Designing a minibinder against a Rikenellaceae ABM domain-containing protein

Our target was an ABM domain-containing protein from Rikenellaceae, or possibly a single domain of it.

Target sequence: MITIVARNVIREGKQEDFLKAVQPLIEASRAECGNVFYDLYEDVADSRAFCFIERWADEEAVAAHNASPHFRAWTAAKAEFVEAGTVARYRQR

Starting minibinder: GEEEVEEEIERIMRENPPAAILFRALFRYLVEEVGLSPEEALEYAKLFLEEGKEYARRLRRLQ

This is the structural model for those sequences.
């Protein structure tokens, strides 16, 4: 099990556009083989900060997601919405 | 044809500004990486915008 925590700080005024743009990405990702969950969270103290928390069955599932057309499309579009971000990967113990 | 596909892409981008860049990038990857015809890629990209789970199921069946 691999857990991904992807924190994104959204450009001022782009929050609603970001949420609308990623909803199809979330739905598609949840339907991928090997996805356990794919959820978006908003920071309770910072209205511009959002976090994708994802769980995948194994490294192969993560690699397939990273190669998917919808993820690559998100990567190409990301700068329009996101001014800063980090990604961390965790193995479940 | 391709001309009709291009016109439909432009319409979708005008009508869906939040998702326009994502939609256009997805269409490109579906043609270039997955190998779909422009007409097929348009169908998939529209399905992605409308019903992402079904898009993913159909895409998986291609691979």
């Amino acid at each position: 099990m691999i857990t991904i925590v992807a924190r994104n700080v959204i450009r001022e005024g782009k929050q609603e556009d970001f949420l609308k743009a990623v909803q199809p990405l979330i739905e598609a990702s949840r339907a991928e083989c090997g996805n356990v969950f794919y959820d978006l969270y908003e920071d309770v103290a910072d209205s511009r900060a959002f976090c994708f928390i994802e769980r995948w069955a194994d490294e192969e599932a993560v690699a397939a997601h990273n190669a998917s057309p919808h993820f690559r499309a998100w990567t190409a579009a990301k700068a329009e919405f996101v001014e800063a971000g980090t990604v961390a990967r965790y193995r479940q113990r | 044809g391709e001309e009709e596909v291009e016109e439909e892409i432009e319409r979708i981008m005008r009508e869906n500004p939040p998702a326009a860049i994502l939609f256009r990038a997805l269409f490109r990857y579906l043609v270039e990486e997955v190998g779909l015809s422009p007409e097929e890629a348009l169908e998939y990209a529209k399905l992605f915008l409308e019903e992402g789970k079904e898009y993913a199921r159909r895409l998986r069946r291609l691979q």

Every structure and binding effect here was computed rather than measured, and could be mistaken.

We began with L30→K and R60→I, which were predicted to make the binder bind much worse. L30, in the binder's second helix, had rested on target P69, while R60, in the fourth, had hydrogen-bonded to the backbone of target A31 and touched C33. The variant could not be placed reliably on the target. Lysine brings charge to a nonpolar contact and isoleucine's side chain cannot hydrogen-bond, so either could have hurt. The starting design remained the parent sequence, meaning the best so far and the basis for the next step.

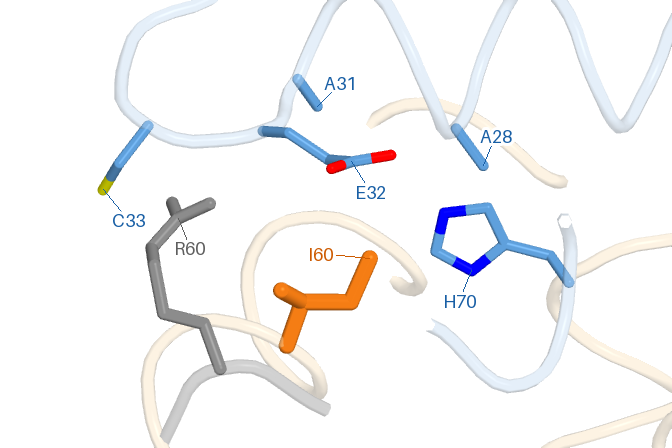
R60→I, overlaid on the parent's pose near target A31 and C33, with the old side chain gray, the new one orange and target residues blue. Dashes in these pictures mark polar contacts in a single prediction; the description keeps to bonds found in a majority of the models.

The binder bearing E33→D and F48→L was expected to stick far less well than the parent sequence. Its E33 had formed a salt bridge with target R72, and F48, in the third helix, had covered target P24, L25, A28 and H70. No dependable binding position emerged. Both replacements kept the general chemistry but were smaller, which suggested that reach mattered at one site or both.

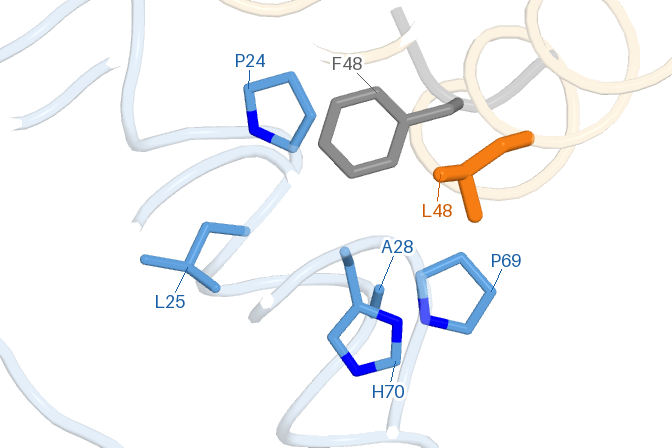
F48→L beside target P24, L25, A28 and H70.

With L22→F and G52→A, the parent sequence stayed the better predicted binder by a wide margin. Binder L22 had lain against target W74 and A77, and the backbone of G52 had hydrogen-bonded to target E27. Both changes added bulk, so crowding was plausible, but the variant's placement was too uncertain to show it.

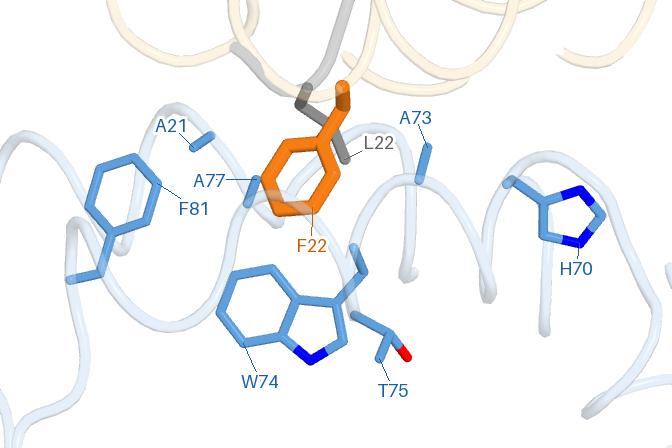
L22→F, overlaid on the parent's pose near target A73, W74 and A77.

Next, L26→F and K53→Y made the computed binding much weaker. Binder L26 had touched target P69, and K53 had lain along target E27 and A31. Again the model found no convincing complex. A rigid ring may have fitted poorly at either site, and tyrosine also removed a positive charge near a glutamate.

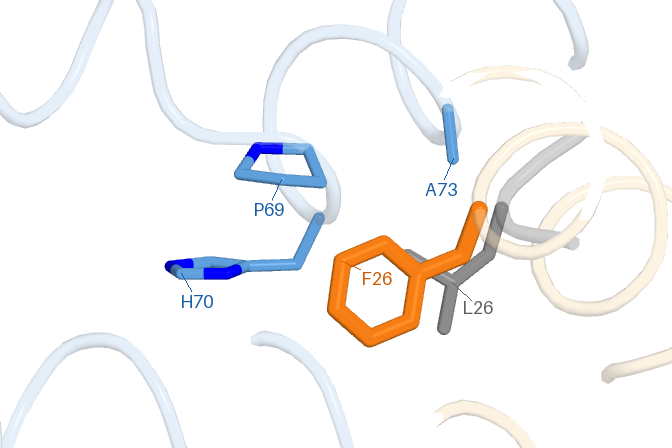
L26→F, overlaid on the parent's pose near target P69, H70 and A73.

The binder carrying Y29→F and E51→N was predicted to hold the target better than the parent sequence. F29 met target P69, R72 and A73 just as tyrosine had, and loop residue 51 only grazed target E27 before and after. Binder L22 gained a contact with target A21. Removing a negative charge near E27 may have eased repulsion, although this step could not separate the two changes. We carried both forward.

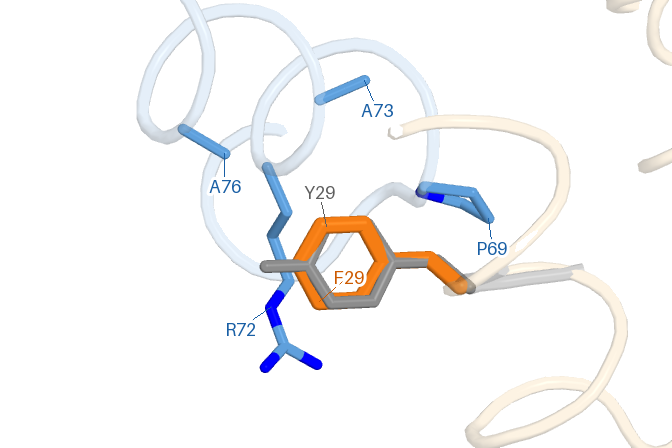
Y29→F beside target P69, R72 and A73.

When A19→Y and G52→V went in, the new parent sequence remained far ahead in predicted binding. Binder A19 had only brushed target A21, and G52 had made its backbone hydrogen bond to target E27. The variant had no trustworthy placement. Both sites had traded a very small residue for a larger one, and either might have lacked the room.

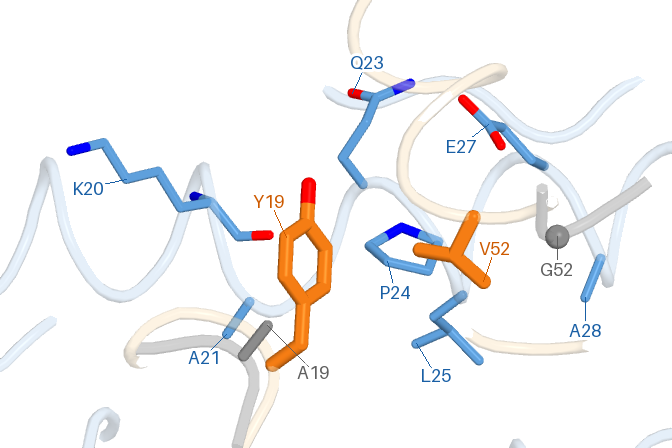
G52→V and A19→Y, overlaid on the parent's pose near target A21, P24, E27 and A28.

The changes F29→Y and Y55→F weakened the modelled binding. Y29 kept target R72 and A73 but lost P69. In the binder's fourth helix, Y55 had touched target A28 and H70 and hydrogen-bonded to the histidine, whereas F55 merely rested against H70. The missing hydroxyl was a likely contributor, since phenylalanine has no equivalent way to pair with histidine.

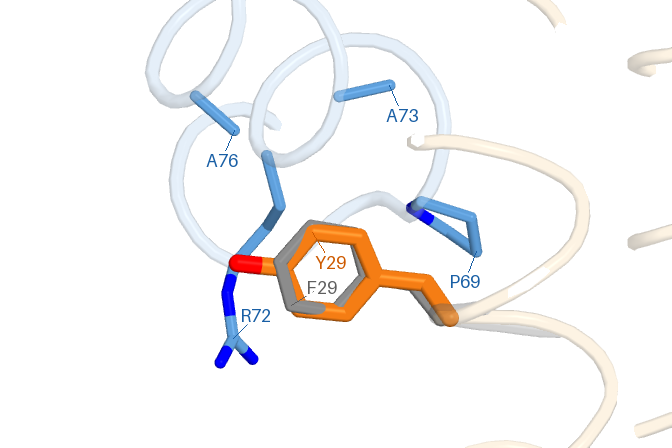
F29→Y beside target P69, R72 and A73.

The binder bearing F29→Y and G52→P was expected to stick about as well as the parent sequence. This time Y29 retained target P69, R72 and A73. P52 gave up the backbone hydrogen bond to target E27 and instead nestled against P24, E27 and A28, while binder L22 lost target A77. Proline often suits the start of a helix, and its new contacts may have offset the losses. We kept the parent sequence.

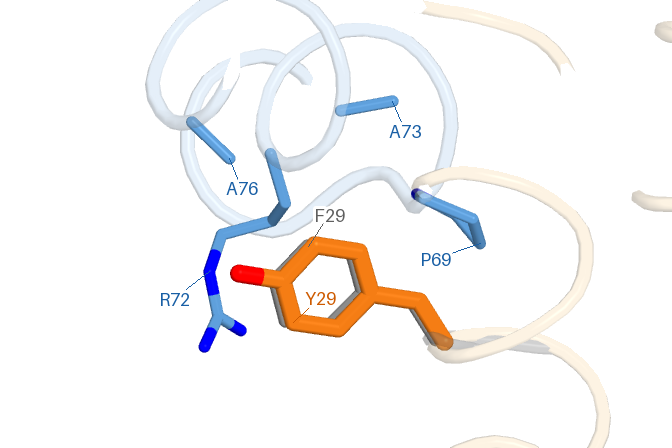
F29→Y with target P69, R72, A73 and A76 around it.

With L26→K and F29→L in place, the parent sequence was much the stronger predicted binder. Both binder positions had touched target P69, and the ring of F29 had also reached R72 and A73. The variant could not be positioned with confidence. A charge beside the proline, the loss of the broad ring, or both might have spoiled this patch.

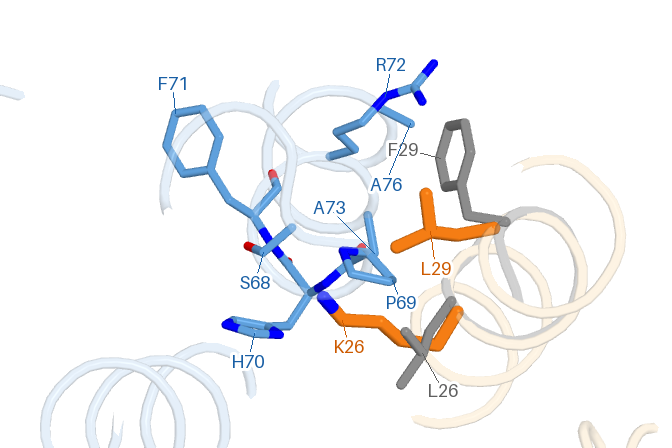
F29→L and L26→K, overlaid on the parent's pose near target P69, R72 and A73.

The pair L22→M and L30→F made little difference to computed binding. M22 kept target A21 and W74 and exchanged A77 for A73, while F30 met target P69 as leucine had. Elsewhere, binder F29 lost target A73, binder E33 lay less closely against R72, and binder A56 shifted from target A28 to A31. The interface seemed to accommodate both hydrophobic replacements without net gain, and we kept neither.

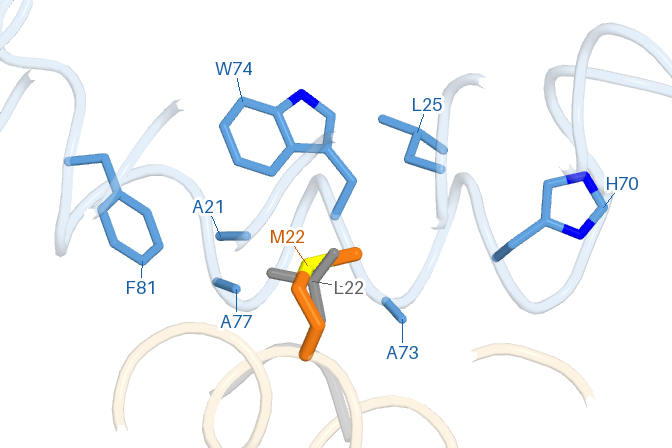
L22→M beside target A21, A73, W74 and A77.

The binder carrying V34→I and F48→V was predicted to hold the target far less well than the parent sequence. Binder V34 had skimmed target P69, and I34 made no lasting contact. V48 reached only target P24, abandoning L25, A28 and H70. The second helix's contacts moved too, with L22 trading target A21 and A77 for P24 and A73, and F29 trading P69 for A76. Valine was probably too small to fill the ring's place.

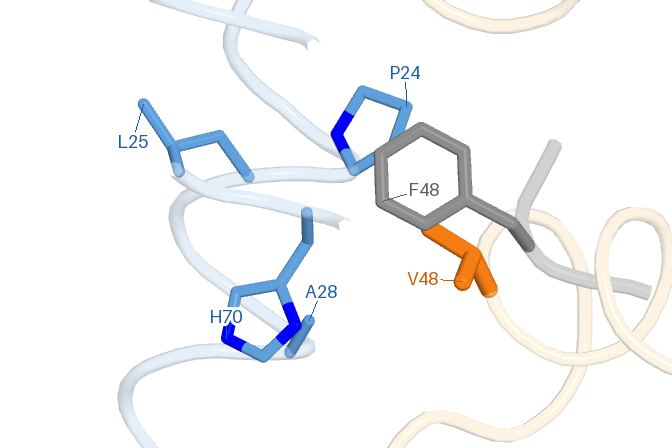
F48→V beside target P24, L25, A28 and H70.

When L26→Q and E33→K were made, the parent sequence came out far ahead in predicted binding. Binder L26 had offered target P69 a nonpolar surface, and E33 had lain against target R72 in a salt bridge. No reliable complex was found. Glutamine made the first site polar and lysine set a positive charge opposite an arginine, so both were plausible causes.

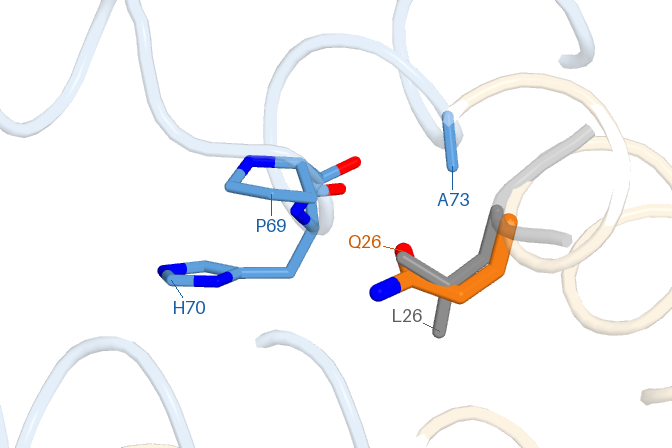
L26→Q beside target P69, H70 and A73.

The changes L22→M and L49→F strengthened the modelled binding. M22 kept target A21, W74 and A77 and added A73, perhaps because its flexible chain could follow that surface. F49 settled against target P24, which leucine had scarcely reached. Binder L26 gained target A73, while binder P18 lost K20 and binder R60 lost C33. Either change could have supplied the benefit, and both entered the parent sequence.

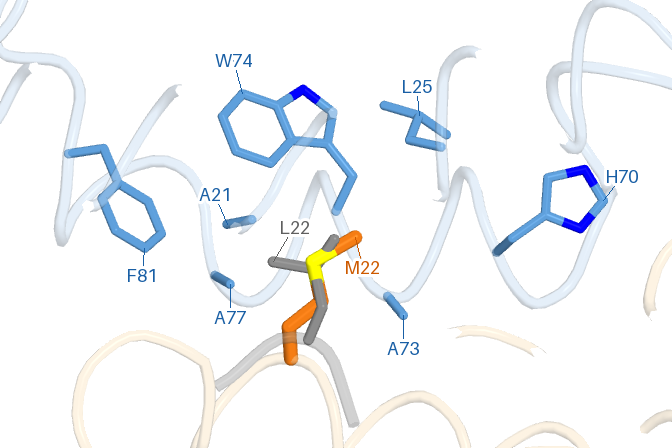
L22→M among target A21, A73, W74 and A77.

The binder bearing G52→V and K53→E was expected to stick less well than this parent sequence. V52 touched target E27 and A28 but lacked glycine's backbone hydrogen bond. Binder K53 had by now only grazed target E27, A28 and A31, and E53 made no stable contact. Binder A56 also lost target A28. Valine's bulk, or repulsion between the glutamates, may have loosened the fourth helix's hold.

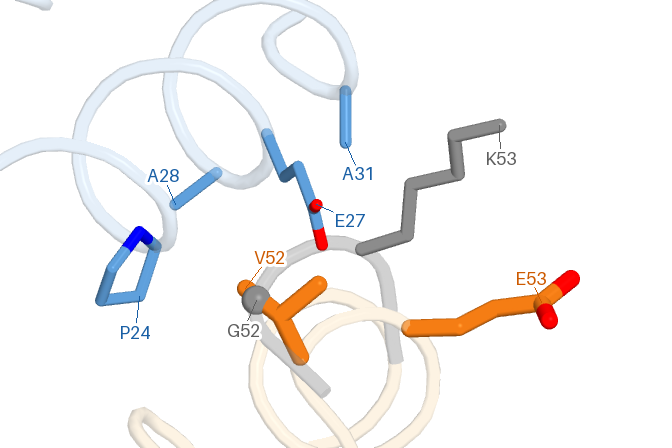
G52→V and K53→E beside target P24, E27, A28 and A31.

With F29→Y and F49→L, the parent sequence was outperformed as a predicted binder. Y29 met the same target residues, P69, R72 and A73, and L49 again only brushed target P24. Binder P18 regained target K20, while M22 lost A77 and L26 lost A73. These contacts did not explain the gain. Both changes restored starting residues, and we carried both forward.

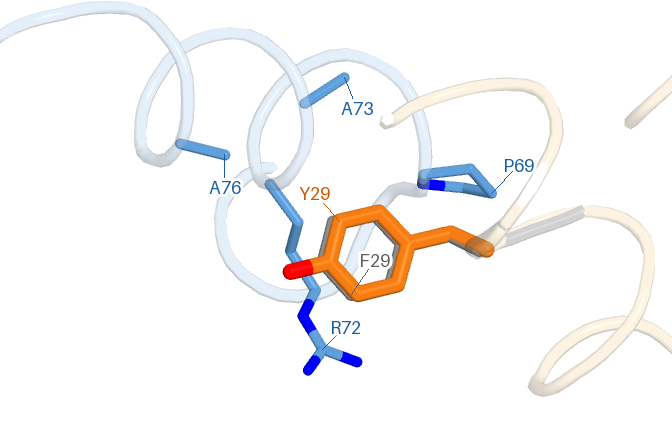
F29→Y near target P69, R72 and A73.

Then M22→F and Y55→Q made the computed binding much weaker. Binder M22 had fitted against target A21, A73 and W74, and Y55 had supplied both a ring against target A28 and H70 and a hydrogen bond to H70. The variant found no credible position. Phenylalanine may have been too rigid at 22, while glutamine, although able to hydrogen-bond, lacked tyrosine's ring and reach.

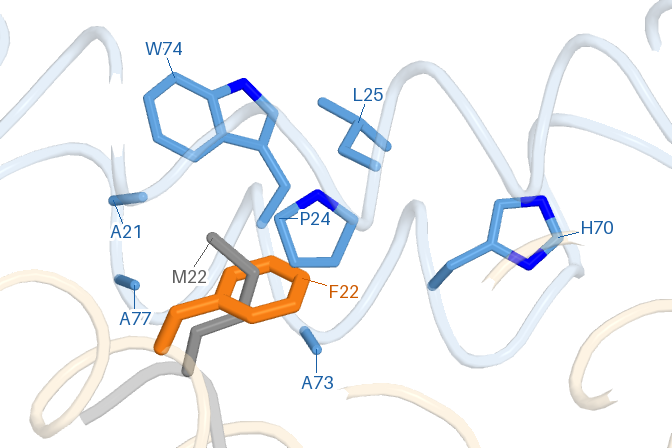
M22→F, overlaid on the parent's pose near target A21, A73 and W74.

The binder carrying P18→Y and F48→Q was predicted to hold the target less well than the parent sequence. Y18 kept target D17 and K20 and added A21, and binder M22 regained target A77. Q48, however, touched only target P24, losing L25, A28 and H70. The added contacts apparently could not make up for removing the aromatic ring at 48, so the parent sequence stood.

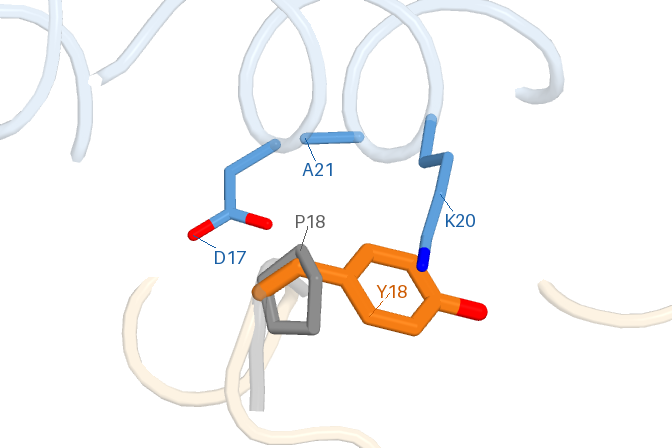
P18→Y beside target D17, K20 and A21.

The best design overall was therefore the one produced by F29→Y and F49→L. It had a confidently modelled interface and was predicted to bind far better than the start. It differed from the start only by L22→M and E51→N, neither of which was ever tested alone.

Final sequence: GEEEVEEEIERIMRENPPAAIMFRALFRYLVEEVGLSPEEALEYAKLFLENGKEYARRLRRLQ

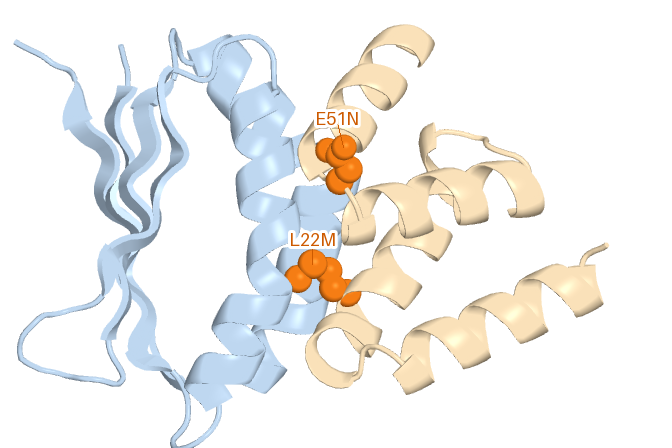
The final complex, with the target pale blue, the binder pale orange and the side chains that differ from the start as orange spheres.

So what did this target want? Because changes came in pairs, these preferences were inferences. The predictions favored a largely nonpolar face, with binder F48 spanning target P24, L25, A28 and H70, and Y55 offering H70 both a ring and a hydroxyl. Every variant that replaced either fared worse. Along the second helix, they favored methionine at 22, with leucine also workable, against target A21, A73 and W74. They also favored leucine at 26, tyrosine or phenylalanine at 29, and leucine or phenylalanine at 30, all gathered around target P69. Binder P18, I21, A25, A56 and L59 supplied supporting contacts.

At the edges, the predictions favored glutamate at binder position 33 opposite target R72 and, near target E27, neutral asparagine at 51, glycine or proline at 52, and lysine at 53. The choices to avoid, judging by the weaker predicted binders, were smaller or polar residues at 48, phenylalanine at 22 or 26, polar or charged residues at 26 or 30, alanine or valine at 52, and charges matching those of the target residues across from them.